# Binding an acidic surface on an SMI1/KNR4 family protein

How does a small protein grip a surface that water already suits well? This site on a bacterial SMI1/KNR4 family protein mixes acidic side chains, a glycine-rich loop and small hydrophobic patches. A binder has to cover the patches while making up for the water it strips from the polar groups.

The target sequence: MANAFDKYLSSLELNDPASIDEIENAEKTLEVTLPSSYKEFLRTSNGAEGDIGENFYLMLWKVDELAELNEAYGVDEFAEGLLLIGSDGGDIAFGFDKRTAMMNIIAVPFIGMSLEEVKRAGGDFVDFLKNLYEGAEF

The starting minibinder, 63 residues long: MVERLWEKLVKRLLRVYTKKLEEPKVSLLGYYRPLPKYVGFYAKVVGKNGNIKLVFRIVKIEN

This is the structural model for those sequences.
Amino acid sequence: MANAFDKYLSSLELNDPASIDEIENAEKTLEVTLPSSYKEFLRTSNGAEGDIGENFYLMLWKVDELAELNEAYGVDEFAEGLLLIGSDGGDIAFGFDKRTAMMNIIAVPFIGMSLEEVKRAGGDFVDFLKNLYEGAEF
Amino acid sequence: MVERLWEKLVKRLLRVYTKKLEEPKVSLLGYYRPLPKYVGFYAKVVGKNGNIKLVFRIVKIEN
């Protein structure tokens, strides 16, 4: 395993890789450039699901589902500026904060979703996975 | 079809909430279609000691 995130994902069920075309199509539809470390993950596994560390469950959605899931959850209505990419399998959503050039990772509840409820979850995708793996609280 | 999606969601919710609640039980509160290929489920998860978590999940309909 050569990727910075492999050890953090060791207990997750992985998917077939996303193709470059699938990722570019998603960026086009979402009107965003996805962060490089997240795209590197997608090129190894198009989403994933399972235990991360001892404390969290992680669901990462498929790249071609992002636009529709963000629409269905009403993200633009309730928390404009976020791009959700997954969840803890429970009541917390995870995503990027598009309001910043860094596109840092955030956590926000699905029920009562608002920008006021947003918590920082990591500086980038690898840092986010490390934080969950190590049992950080949000 | 909706029943199959719900059964899969229940398994995932139990896997998650077994870590957080003692002997969790999952109940369906309702569902709807936010988009043609998706179902939104509202559920509650109740632990043995009465702790309640409300859950909202949107899942894709698969062929």

Every structure and binding change described here is computed, not measured in a lab.

At the start, the binder's first helix offers R12, R15, K19 and K20 to target E49, D51 and D88. Binder L35 and Y38 lie against the target helix around E68 and A72, while the binder's third strand runs past target Y73, G89, G90, F110 and I111. Each design is made from the best one so far, called the parent, and compared with it.

## Beside the target helix

Do Y32D and Y38V together damage the interface? Yes, predicted binding suffers badly, and the binder has no reliable placement. In the parent, Y38 on the second strand hydrogen-bonds to target E68 and rests against E68 and L69, while Y32 on the first strand only grazes target A72. Valine lacks tyrosine's reach and hydroxyl, but either substitution could be responsible.

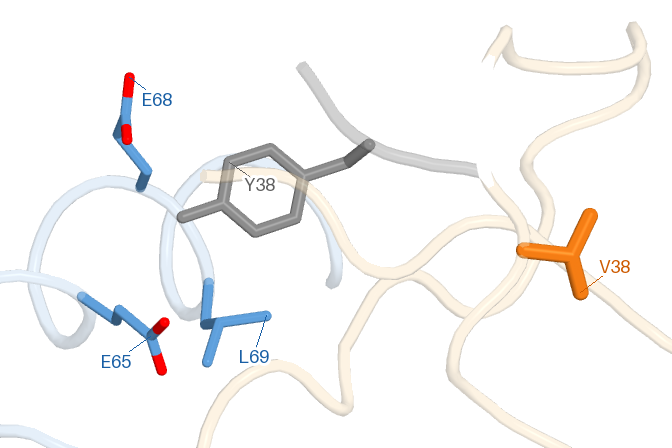
Y38V overlaid on the parent's pose near target E65, E68 and L69, with the old side chain gray, the new one orange and target residues blue. Throughout, dashed lines are the polar contacts of just the one model drawn; the discussion ignores those that don't recur across predictions.

Should Y38K bind worse than the parent? Yes, it is predicted to be far worse, with no convincing complex. Lysine looks like a natural partner for target E68, but its charge apparently cannot replace a ring that covers E68 and L69 while positioning a hydrogen bond.

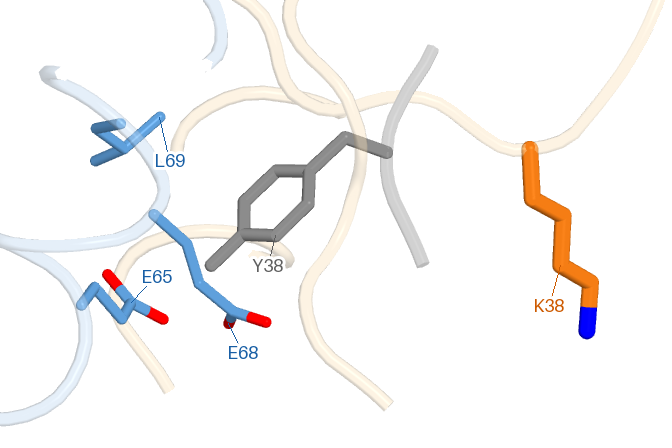
Y38K overlaid on the parent's pose near target E65, E68 and L69.

## Along the third strand

Y42F with F56R binds about as well as the parent: true or false? False; it is predicted to bind better and becomes the parent. On the third strand, R56 keeps phenylalanine's packing against target Y73 and I111, adds F110, and hydrogen-bonds to the F110 backbone, while its own backbone bonds to target D91. On the second strand, F42 meets target I111, where tyrosine had no steady contact.

These gains seem to outweigh losing binder Y17's bond to the target D91 backbone and some packing by binder I58 and K60. This design cannot divide the credit between its substitutions.

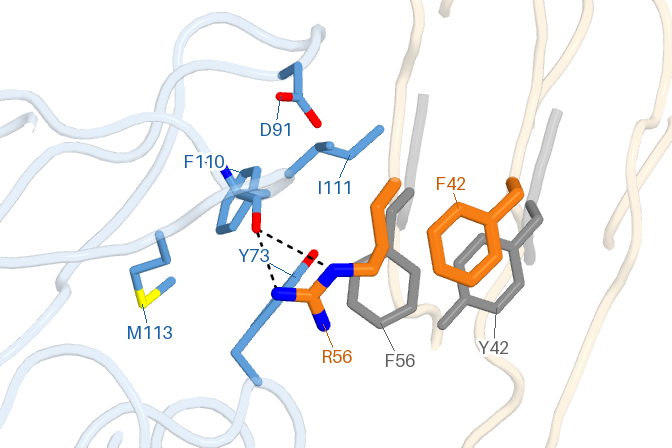
F56R and Y42F with target Y73, D91, F110, I111 and M113.

What does R57K do to affinity? It lowers predicted affinity sharply, leaving no dependable pose. The parent's R57 lies against target G89 and hydrogen-bonds to its backbone. Lysine keeps the charge, so the shape and bonding geometry of the side chain probably matter more.

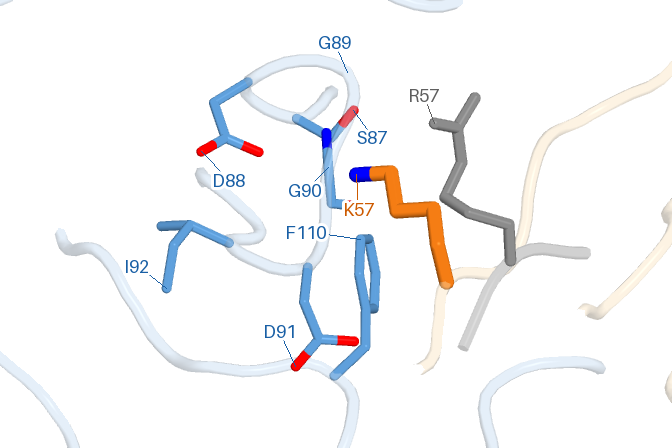
R57K overlaid on the parent's pose near target D88, G89, G90, D91 and F110.

Is R56A worth making for tighter binding? No, it is expected to bind worse. Alanine still touches target I111 but gives up the packing on Y73 and F110 and the hydrogen bonds to D91 and F110. Arginine's length and polar tip both appear useful here.

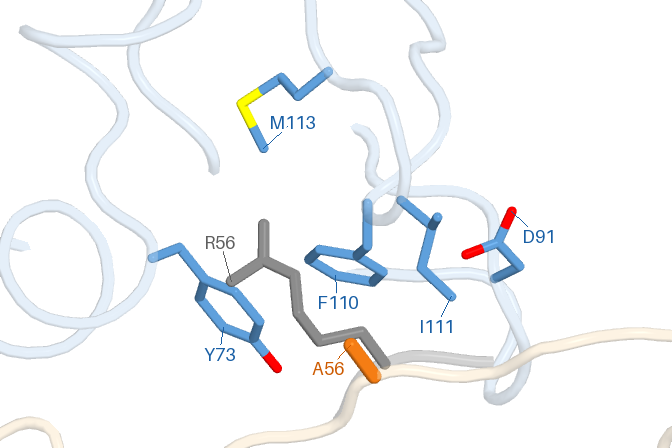
R56A with target Y73, D91, F110 and I111.

## Across the sheet, loop and helix

True or false: with L35Y and L54K, the binder falls short of the parent? True, and the predicted loss is large, with no settled pose. The parent's loop residue L35 nestles against target E68, E71 and A72, while L54 on the third strand brushes target D91 and I111. Tyrosine may fit the helix poorly, though the new lysine could also be at fault.

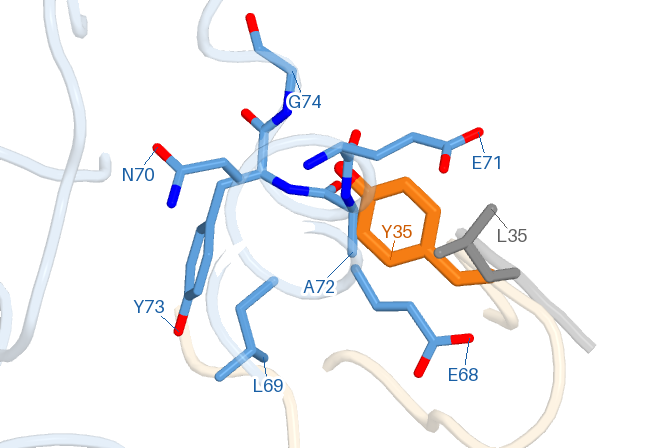
L35Y overlaid on the parent's pose near target E68, E71 and A72.

Does combining K37L and F42P harm the interface? Yes, modelled binding suffers severely, and no clear complex emerges. Binder K37, in the loop, has no lasting target contact, whereas F42 touches target I111. Proline lacks a backbone NH and may disrupt the second strand, although its effect is not isolated.

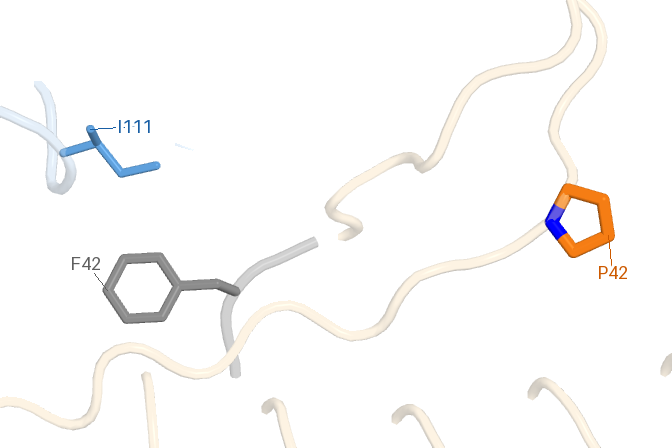
F42P overlaid on the parent's pose near target I111.

Should we expect R12F with I58V to bind worse than the parent? Yes, far worse in the prediction, which cannot place the binder reliably. In the parent's helix, R12 forms a salt bridge with target E49 and leans on target Y57. On the third strand, I58 covers target A72 and Y73 and bonds to Y73 through its backbone. Lost charge, a shorter side chain or both could explain the drop.

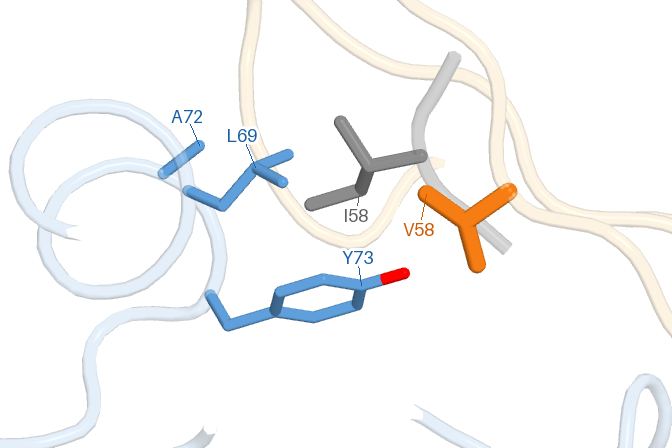
I58V with target L69, A72 and Y73.

Is it true that L13F with K60R roughly matches the parent? No, predicted binding is far weaker and the pose uncertain. The parent's helix residue L13 only skims target G89 and G90, and its strand residue K60 only skims target E65. Such light contacts do not explain the loss.

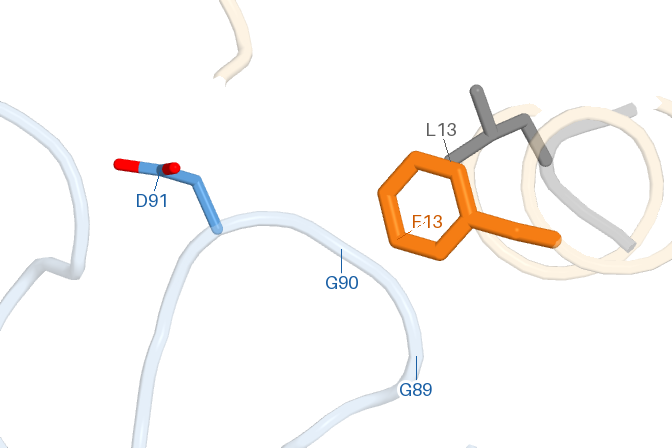
L13F overlaid on the parent's pose near target G89, G90 and D91.

How do F42Y and L54T affect affinity? Predicted affinity holds steady, and the parent stays. Binder Y42 contacts target I111 as phenylalanine does, and T54 settles against I111 where leucine only brushed it, while binder R56 loses its packing on target F110. Tolerance of tyrosine at 42 hints that F56R drove the earlier gain, though L54T could be compensating.

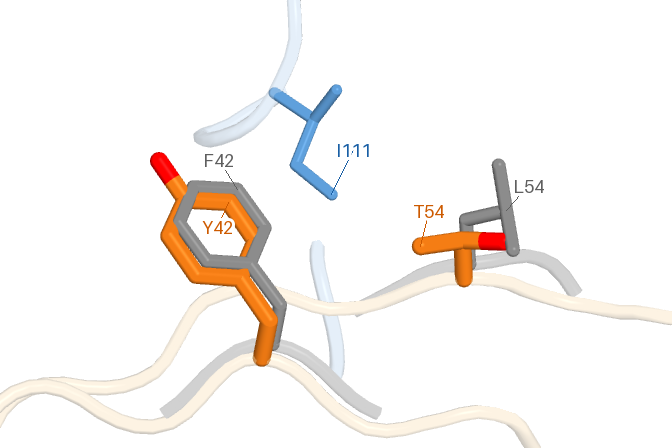
L54T and F42Y with target I111.

Would L35R be worth synthesizing for a tighter grip? No, it is predicted to bind far worse, without a trustworthy pose. Target E68 and E71 might seem to invite arginine, but leucine packs against them and A72. This spot probably rewards a compact nonpolar fit over opposite charge.

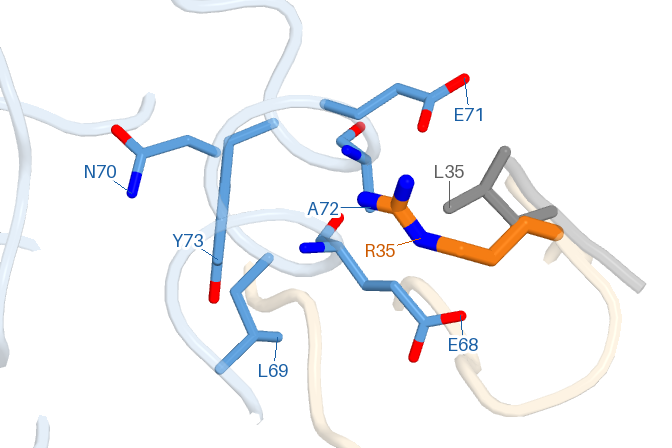
L35R overlaid on the parent's pose near target E68, E71 and A72.

True or false: L13Q no longer binds as well as the parent? True; computed binding falls steeply and the placement becomes unclear. Leucine's faint contact with target G89 and G90 offers little explanation. It may instead help hold the binder's helix against its own sheet, a job that polar glutamine would do poorly.

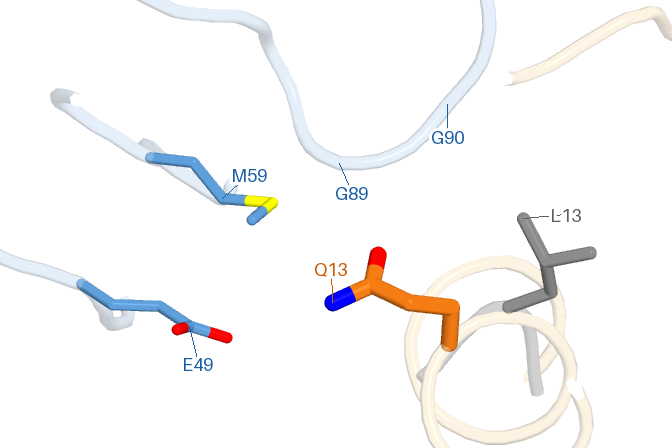
L13Q overlaid on the parent's pose near target E49, M59, G89 and G90.

Does K20M damage the interface? Yes, predicted binding suffers greatly, and no well-defined pose remains. K20 reaches from the binder's helix to form a salt bridge with target D88. Methionine is similar in size but neutral, which suggests that charge matters at this position.

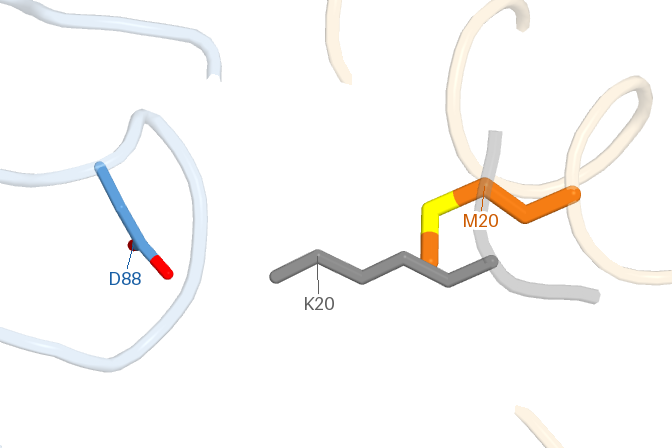
K20M overlaid on the parent's pose near target D88.

Should L35Q with Y38F bind less well than the parent? Yes, much less well by prediction, with no reliable arrangement. Glutamine puts a polar group where leucine meets target E68, E71 and A72, and phenylalanine removes the hydroxyl that bonds to E68. The pairing leaves open whether a ring alone would suffice at binder position 38.

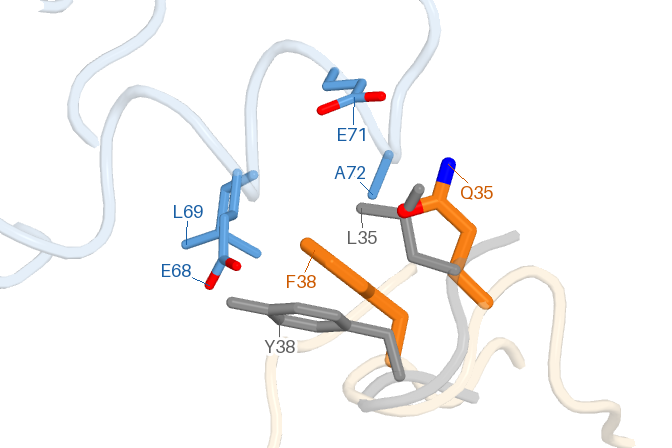
L35Q and Y38F overlaid on the parent's pose near target E68, L69, E71 and A72.

## Facing the target's backbone

R57Q and the parent bind about equally: true or false? False; R57Q is predicted to bind better and becomes the parent. Glutamine trades arginine's contacts with target G89 for a hydrogen bond to the G90 backbone. Binder Y17 gains bonds to the backbone and side chain of target D91, and binder K19 now rests on target F56. Meanwhile binder R12 loses its salt bridge to target E49, and binder R56 loses its bond to target D91 and its packing on F110.

Arginine and glutamine both end in flat hydrogen-bonding groups, which lysine lacks. That may be what this loop prefers, with no need for charge.

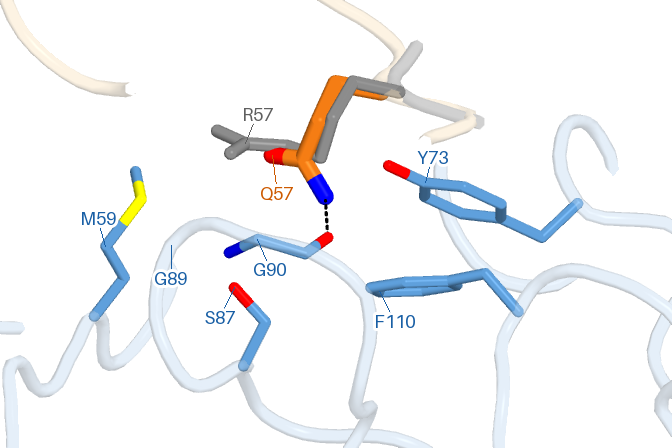
R57Q with target Y73, S87, G89, G90 and F110.

What do L35T and R56D do to affinity? They lower it in the prediction. Binder T35 keeps target A72 but loses E68 and E71. Binder D56 touches target I111 and bonds to Y73 through its own backbone, but lacks arginine's packing on Y73 and its bonds to the Y73 and F110 backbones. Both shorter side chains may contribute, as may adding an acid near an acidic surface.

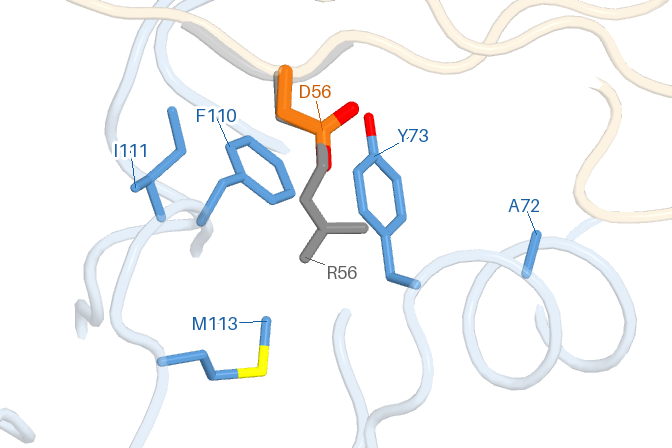
R56D with target A72, Y73, F110 and I111.

## Around the rim

Is K37N worth making if the goal is tighter binding? Probably not; predicted binding is about the same, so the parent stays. Neither side chain at this binder loop position makes steady contact with the target.

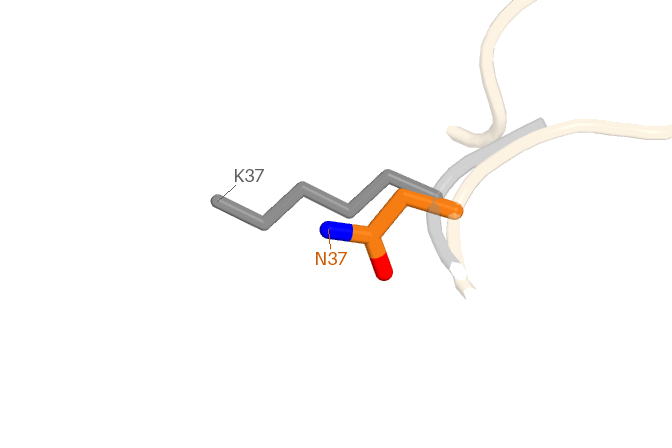
K37N, with no target residue close enough to draw.

True or false: T18G with K37N binds less well than the parent? False; it is expected to bind about as well, and neither substitution is carried forward. Neither position engages the target steadily, before or after. Binder K19, next to the new glycine in the helix, swaps packing on target F56 for a bond to its backbone, and binder Y17 loses its bond to the target D91 side chain.

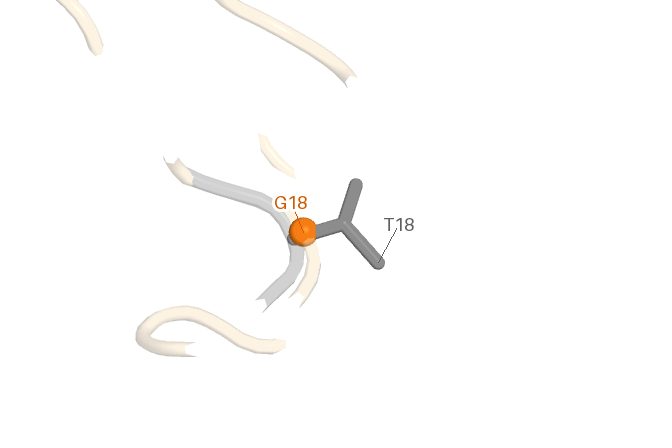
T18G, with no target residue close enough to draw.

## What this target wants

The best design carries Y42F, F56R and R57Q. It is predicted to bind far better than the starting design, with a confidently modelled interface.

Its sequence: MVERLWEKLVKRLLRVYTKKLEEPKVSLLGYYRPLPKYVGFFAKVVGKNGNIKLVRQIVKIEN

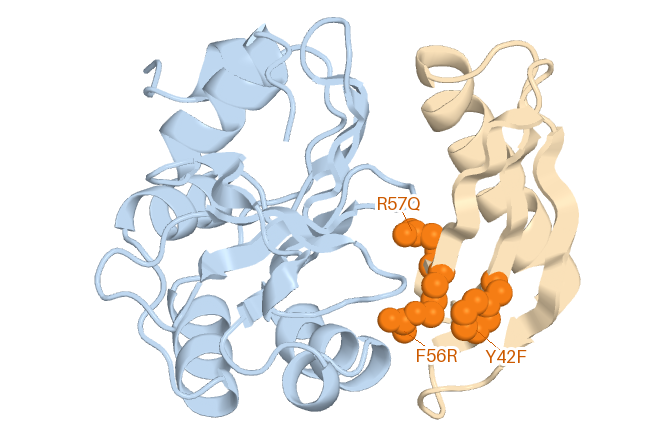
The final complex, with the target pale blue, the binder pale orange and the side chains that differ from the start as orange spheres.

On the binder's helix, the predictions favor positive charges paired with particular acids: K20 with target D88 and, though never varied, K19 with target D51. Binder R12, R15 and V16 cover target Y57, and binder Y17 bonds to target D91. Against the target helix, they favor leucine at binder position 35 and tyrosine at 38, with I58 lying on target A72 and Y73.

On the third strand, they favor side chains that hydrogen-bond to the target's backbone: a long arginine at 56, which also packs against target Y73 and I111, and a neutral glutamine at 57. Binder position 42 appears to accept either phenylalanine or tyrosine, and positions 18 and 37 tolerate the substitutions tried.

The predictions argue against adding positive charge at binder positions 35 or 38 merely because acids are near. They also disfavor removing the charge at 20, shortening 56, putting lysine at 57, and replacing L13, however light its contact looks.